User: The target is the DNA binding domain-containing protein of a bacterial methylated-DNA-[protein]-cysteine S-methyltransferase: MKQPGELYSTIYRLVRMVPPGRVATYGQIARLAGRCRARTVGYAMASVPPDRGIPWHRVVNSRGGISVRSDGRPCEAQRQMLESEGILFDPRGRIDLDAFGWNGPGPDGAPEGWPDNGVV
The starting design is an 89-residue minibinder: MPVTINSRAKSAASVRRQLRAAGRDPRREDVIDLIAALVILLVRKGLARVQKRDGIITVSYDGREYRIDLRGSTRAMVAAVRRLIEAAE

A model of the two together, with the target as the first chain:
């Protein structure tokens, strides 16, 4: 079992591997980190220090939804960052995970999905 | 509250049918929804790359680029989505 600080470092490392124009779900990151709940990934994303270069905006929920502010409105900053990377939101404000989902690291930890064939 | 059109289109033909059903003067919001449904379909199938910048969607499909200006007139958007439907069939 990983120590808590080691777990957050693992989560951040995995999230850094998500390329621009792709998204990962909290559950996907949790499974890759091992012995980790999606909720813990959520806390790690909420805890990202400013200017650390961790692309927390590329982590979304299992329905392709982005974070929601305390007033119930979607986080506009997250939306704008994703749109600038080429992601298109559907009319309900969600991201189609079959279109834009990250396929995970390659067999050797490559940043692109599997297989590394250049498919968007 | 508001009912949204299902953005998970199954085919370009399905998008064409919905566009025809929207009539001669479709609502702007419906055309935008149909554009999104079509583009997401093409990306999901691995057939296209997309960028959205300053209200313009650029779709790279079959060695060509299709520009769709979401700030343009509804008529221009309808013409753009028709061109992409024809290319995708």
């Amino acid at each position: 079992m990983k120590q808590p600080g080691e777990l957050y470092s693992t989560i951040y490392r995995l999230v850094r591997m998500v390329p621009p124009g792709r998204v990962a779900t909290y559950g996907q990151i949790a499974r890759l980190a091992g012995r980790c709940r999606a909720r813990t990934v959520g806390y790690a994303m909420a805890s990202v220090p400013p200017d650390r270069g961790i692309p927390w905006h590329r982590v979304v929920n299992s329905r392709g939804g982005i974070s929601v502010r305390s007033d119930g409105r979607p986080c506009e900053a997250q939306r704008q960052m994703l749109e600038s990377e080429g992601i298109l939101f559907d009319p309900r404000g969600r991201i189609d995970l079959d279109a834009f989902g990250w396929n995970g690291p390659g067999p050797d930890g490559a940043p692109e999905g599997w297989p590394d064939n250049g498919v968007v | 509250m508001p009912v949204t059109i299902n953005s998970r289109a199954k085919s370009a033909a399905s998008v064409r049918r919905q566009l025809r059903a929207a009539g001669r003067d479709p609502r702007r919001e419906d055309v935008i929804d149909l554009i999104a449904a079509l583009v997401i379909l093409l990306v999901r199938k691995g057939l296209a790359r997309v960028q959205k910048r300053d209200g313009i969607i650029t779709v790279s499909y079959d060695g060509r680029e299709y520009r769709i200006d979401l700030r343009g007139s509804t008529r221009a958007m309808v013409a753009a989505v028709r061109r992409l439907i024809e290319a995708a069939e």
How does it sit?

Reply: The binder's second helix lays Val39, Ile40 and Val43 across a patch around target Leu88, Ala99 and Phe100. Binder Arg8 forms salt bridges with target Asp96 and Asp98, and binder Arg44 also pairs with Asp96. The first strand adds Val50 against target Phe100 and Lys52 against target Glu83. All structures and outcomes here are computed, not measured.

User: Suppose the binder has arginine in place of Ser7. Is it poorer?

Reply: Yes, it is predicted to be poorer. The loop serine rests against target Asp90 and Pro91, while the mutant has no reliable placement. The starting design remains the parent, the best so far, on which each edit is made.

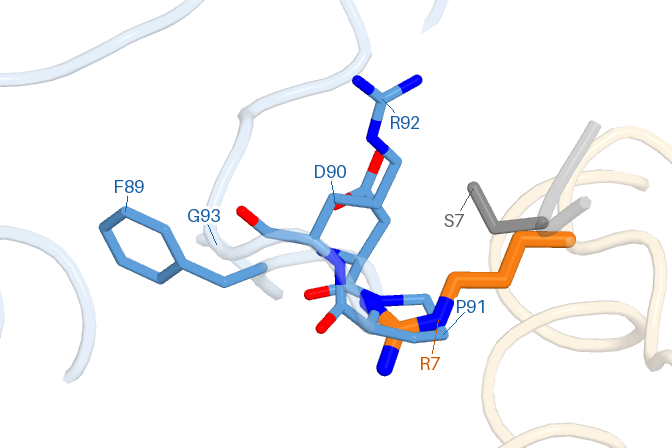
Arginine (orange) in place of Ser7 (gray), overlaid on the parent's pose, with target Asp90, Pro91 and Arg92 in blue. In every panel, a dashed line is a polar contact in that particular model; the text goes by what most predictions agree on, which may be fewer bonds.

User: Is the binder better or worse with tryptophan in place of Ile57?

Reply: Worse, by prediction. This second-strand isoleucine only grazes target Leu88. The mutant's position is uncertain, perhaps because the large ring lacks room.

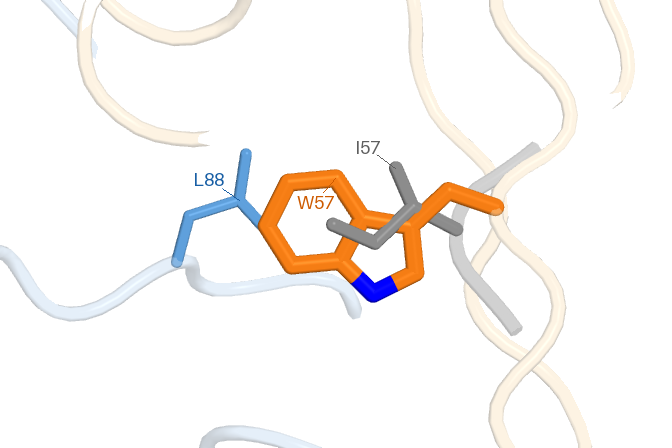
Tryptophan in place of Ile57, with target Leu88.

User: Does arginine in place of Asp25 improve binding?

Reply: Yes, predicted binding improves, and this mutant becomes the parent. Neither loop residue holds a steady target contact. Binder Val50 gains packing against target Leu88, but the contacts do not explain how the charge reversal helps.

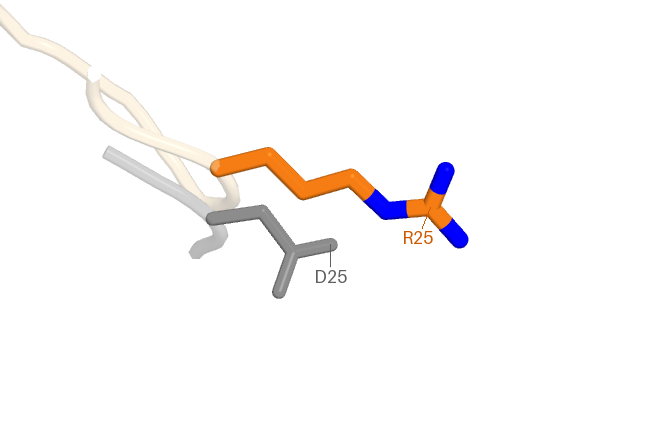
Arginine in place of Asp25, with no target residue near enough to draw.

User: Gain, loss or no change from alanine in place of Arg44?

Reply: A large predicted loss. The arginine pairs with target Asp96 and lies against Asp98 and Ala99. Alanine has neither its charge nor its reach, and no dependable complex emerges.

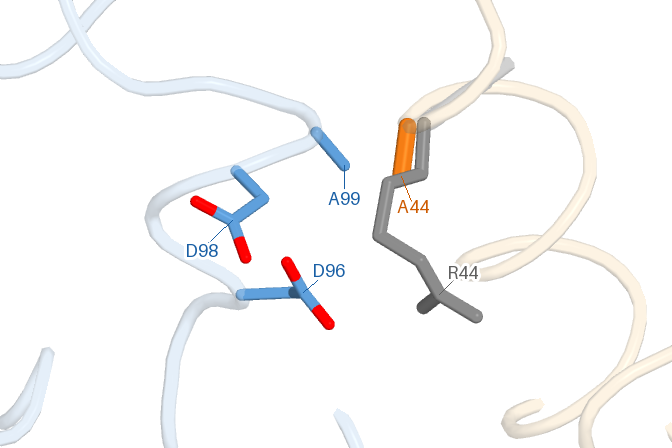
Alanine in place of Arg44, on the parent's pose, with target Asp96, Asp98 and Ala99.

User: With methionine in place of Ile40, does binding suffer?

Reply: Yes, badly, in the model. The helix isoleucine fits against target Leu88, Asp90 and Asp96. The mutant cannot be placed with confidence, suggesting that a longer, more flexible chain fits poorly.

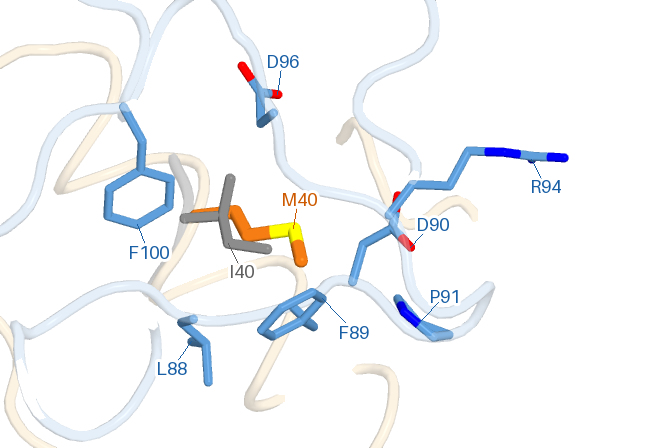
Methionine in place of Ile40, on the parent's pose, with target Leu88, Asp90 and Asp96.

User: Better or worse with isoleucine in place of Val43?

Reply: Far worse, as computed. The valine sits against target Ala99 and Phe100, and the mutant's docking is uncertain. Even one extra carbon may crowd this hydrophobic contact.

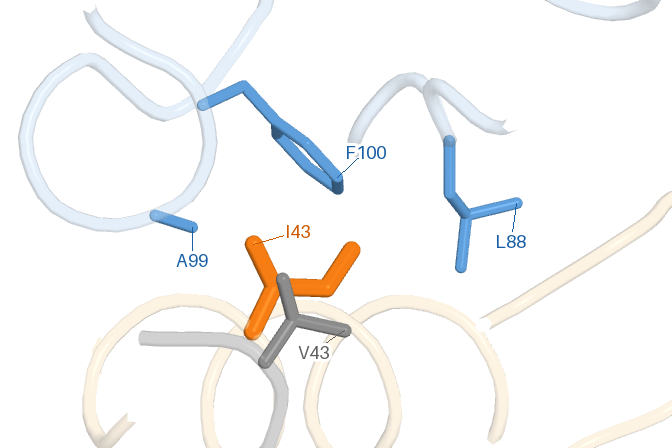
Isoleucine in place of Val43, on the parent's pose, with target Leu88, Ala99 and Phe100.

User: Does histidine in place of Arg44 help?

Reply: No, predicted binding is much worse, with no clear arrangement. Histidine is shorter and mostly uncharged, so it probably cannot sustain the salt bridge to target Asp96.

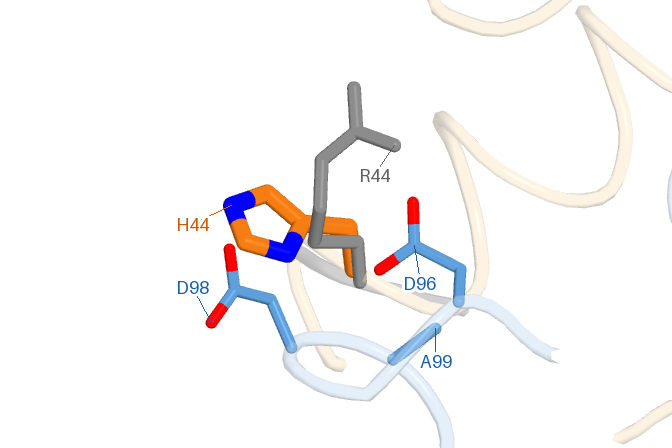
Histidine in place of Arg44, on the parent's pose, with target Asp96, Asp98 and Ala99.

User: Gain or loss from leucine in place of Ile40?

Reply: A large modelled loss. Packing against target Leu88, Asp90 and Asp96 gives way to an uncertain fit. Leucine matches isoleucine in size but, like methionine, lacks a branch beside the backbone, so shape may matter.

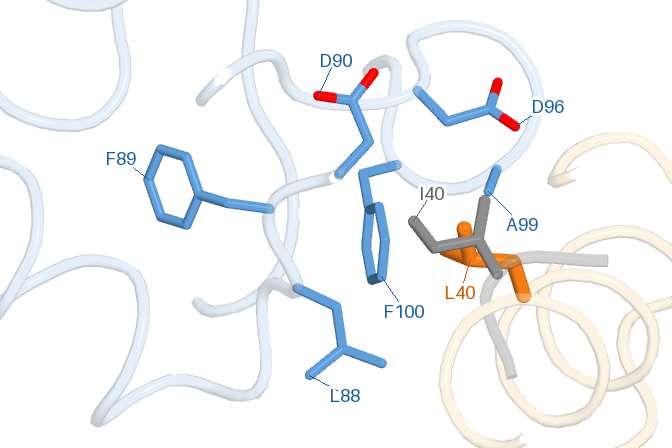
Leucine in place of Ile40, with target Leu88, Asp90 and Asp96.

User: Suppose isoleucine stands in place of Arg44. Is the binder poorer?

Reply: Yes, far poorer by prediction, and its placement is unreliable. Isoleucine offers hydrocarbon for target Ala99 but nothing to pair with Asp96, suggesting that packing alone is insufficient.

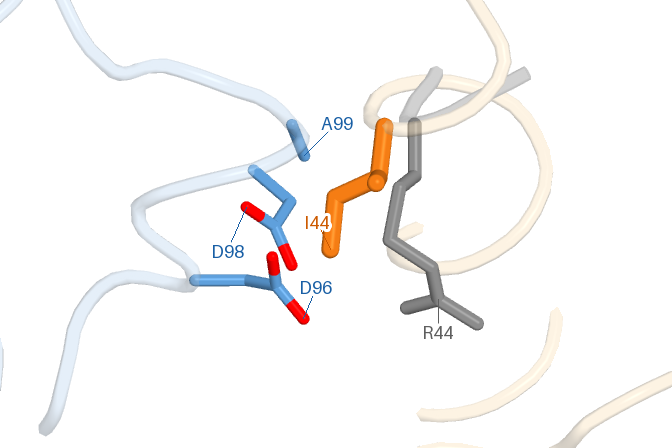
Isoleucine in place of Arg44, on the parent's pose, with target Asp96, Asp98 and Ala99.

User: Does tyrosine in place of Arg44 make a better or a worse binder?

Reply: A much worse one is predicted, without a convincing complex. Tyrosine can reach out and hydrogen bond, but it too lacks the positive charge that target Asp96 appears to require here.

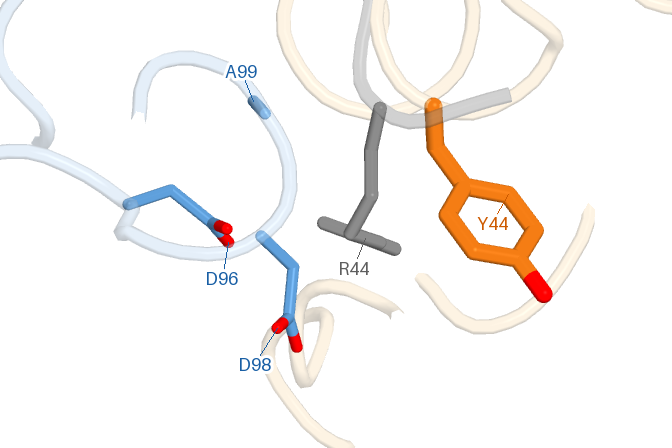
Tyrosine in place of Arg44, on the parent's pose, with target Asp96, Asp98 and Ala99.

User: Does asparagine in place of Ser7 improve binding?

Reply: No, computed binding is far worse. In this parent the serine only brushes target Asp90 and Pro91, yet the mutant has no trustworthy placement. Such light contact does not explain the drop.

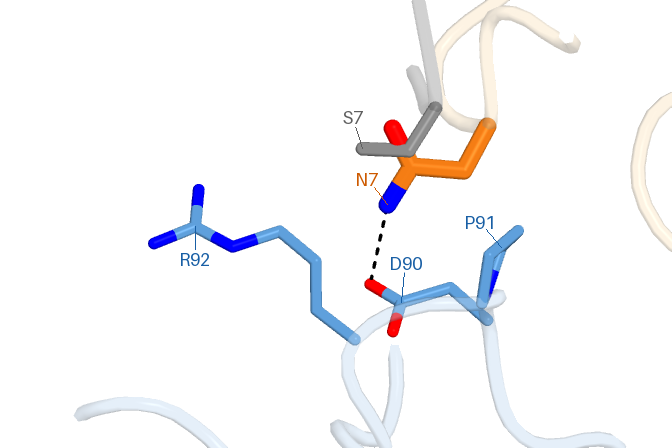
Asparagine in place of Ser7, with target Asp90, Pro91 and Arg92.

User: Gain, loss or no change from arginine in place of Lys52?

Reply: A large predicted loss. The strand lysine pairs with target Glu83 while lying near the positive Arg79. The mutant's fit is unresolved; a bulkier charged tip may be harder to accommodate there.

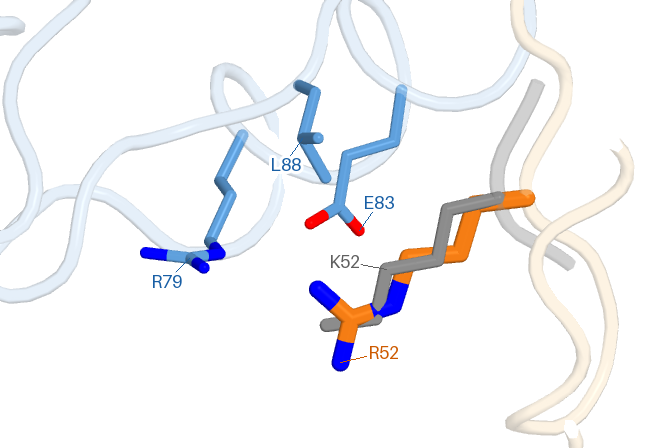
Arginine in place of Lys52, on the parent's pose, with target Arg79, Glu83 and Leu88.

User: With arginine in place of Val50, is the binder poorer?

Reply: Yes, far poorer in the model. The strand valine covers target Leu88 and Phe100. A long charged chain probably suits that greasy surface badly, and no firm pose emerges.

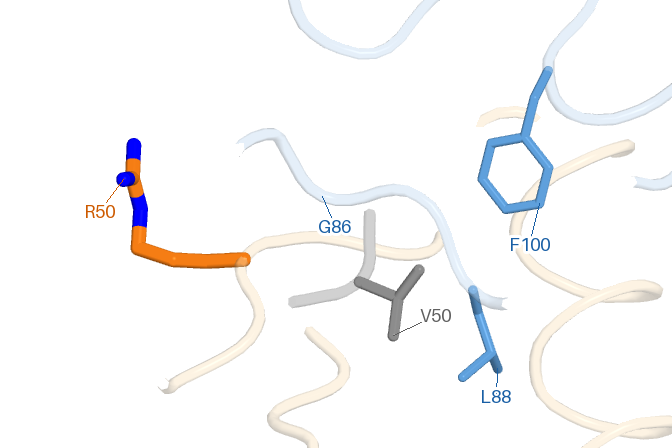
Arginine in place of Val50, on the parent's pose, with target Gly86, Leu88 and Phe100.

User: Better or worse with glycine in place of Asp33?

Reply: Much worse, by prediction. The aspartate leans on target Pro91, whereas the mutant's position is doubtful. Glycine removes that side chain and may also loosen the second helix.

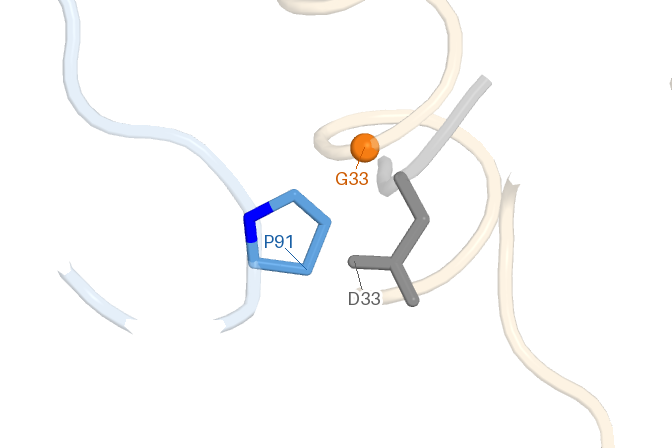
Glycine in place of Asp33, with target Pro91.

User: Does tyrosine in place of Ala36 improve binding?

Reply: Yes, predicted binding improves greatly, and this mutant becomes the parent. The helix alanine scarcely reaches target Leu88, Phe89 and Pro91. Tyrosine lies against these and Asp90, its broad ring apparently filling space along the loop. Binder Gln51 gains a hydrogen bond to the backbone of target Glu83. Meanwhile, binder Asp33 loses contact with target Pro91, and binder Ile40 with target Leu88 and Asp90.

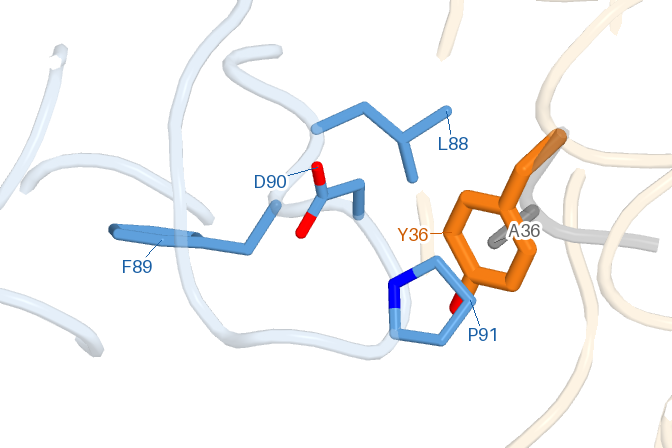
Tyrosine in place of Ala36, with target Leu88, Phe89, Asp90 and Pro91.

User: Gain, loss or no change from arginine in place of Ser7 on this parent?

Reply: A predicted gain, and the edit is kept. The serine now has no steady target contact, and the arginine lies near target Arg92, a like charge, so the contacts do not explain the benefit. The same edit hurts the starting design, so its effect seems to depend on the surrounding sequence.

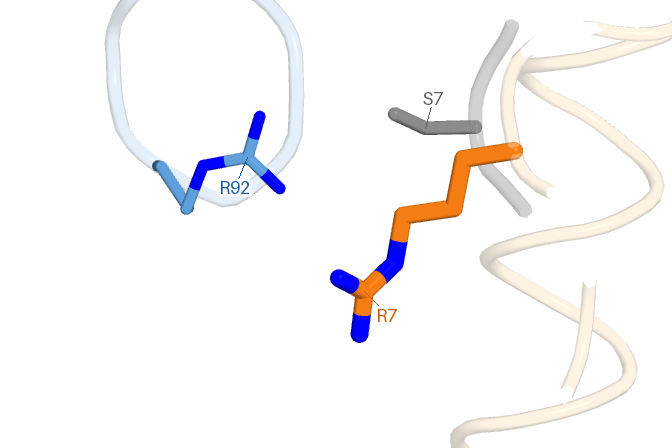
Arginine in place of Ser7, with target Arg92.

User: Which design is best overall?

Reply: The one carrying Arg7, Arg25 and Tyr36, which has a confidently modelled interface and is predicted to bind far better than the start: MPVTINRRAKSAASVRRQLRAAGRRPRREDVIDLIYALVILLVRKGLARVQKRDGIITVSYDGREYRIDLRGSTRAMVAAVRRLIEAAE

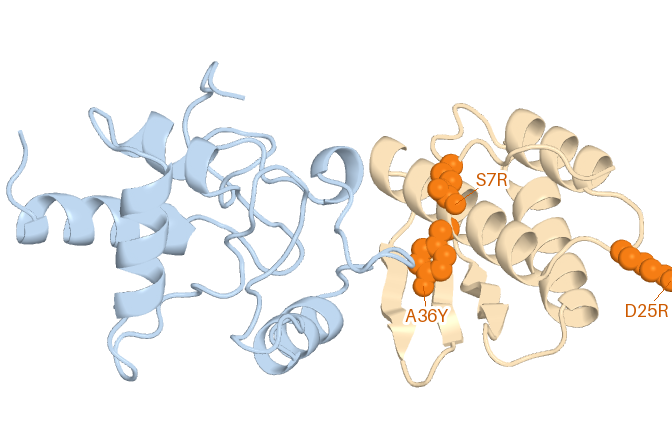
The final complex, with the target pale blue, the binder pale orange and side chains that differ from the start as orange spheres.

User: What does this target want from a binder?

Reply: The predictions favor close hydrophobic packing around target Leu88, Ala99 and Phe100, supplied by binder Val39, Val43, Val50 and Ile57, and a broad ring, binder Tyr36, along the target loop from Leu88 to Pro91. They favor positive charge facing target Asp96 and Asp98, from binder Arg8 and Arg44, with Ile40 fitted alongside. Binder Arg25 helps for unclear reasons, as does Arg7 once the other kept edits are present.

On the binder, they disfavor removing the charge at 44, reshaping Ile40, enlarging Val43 or Ile57, and introducing arginine at 50 or 52, glycine at 33 or asparagine at 7. Even conservative swaps at established contacts can be costly, while the large predicted gain comes from extending a small side chain that hardly reaches the target.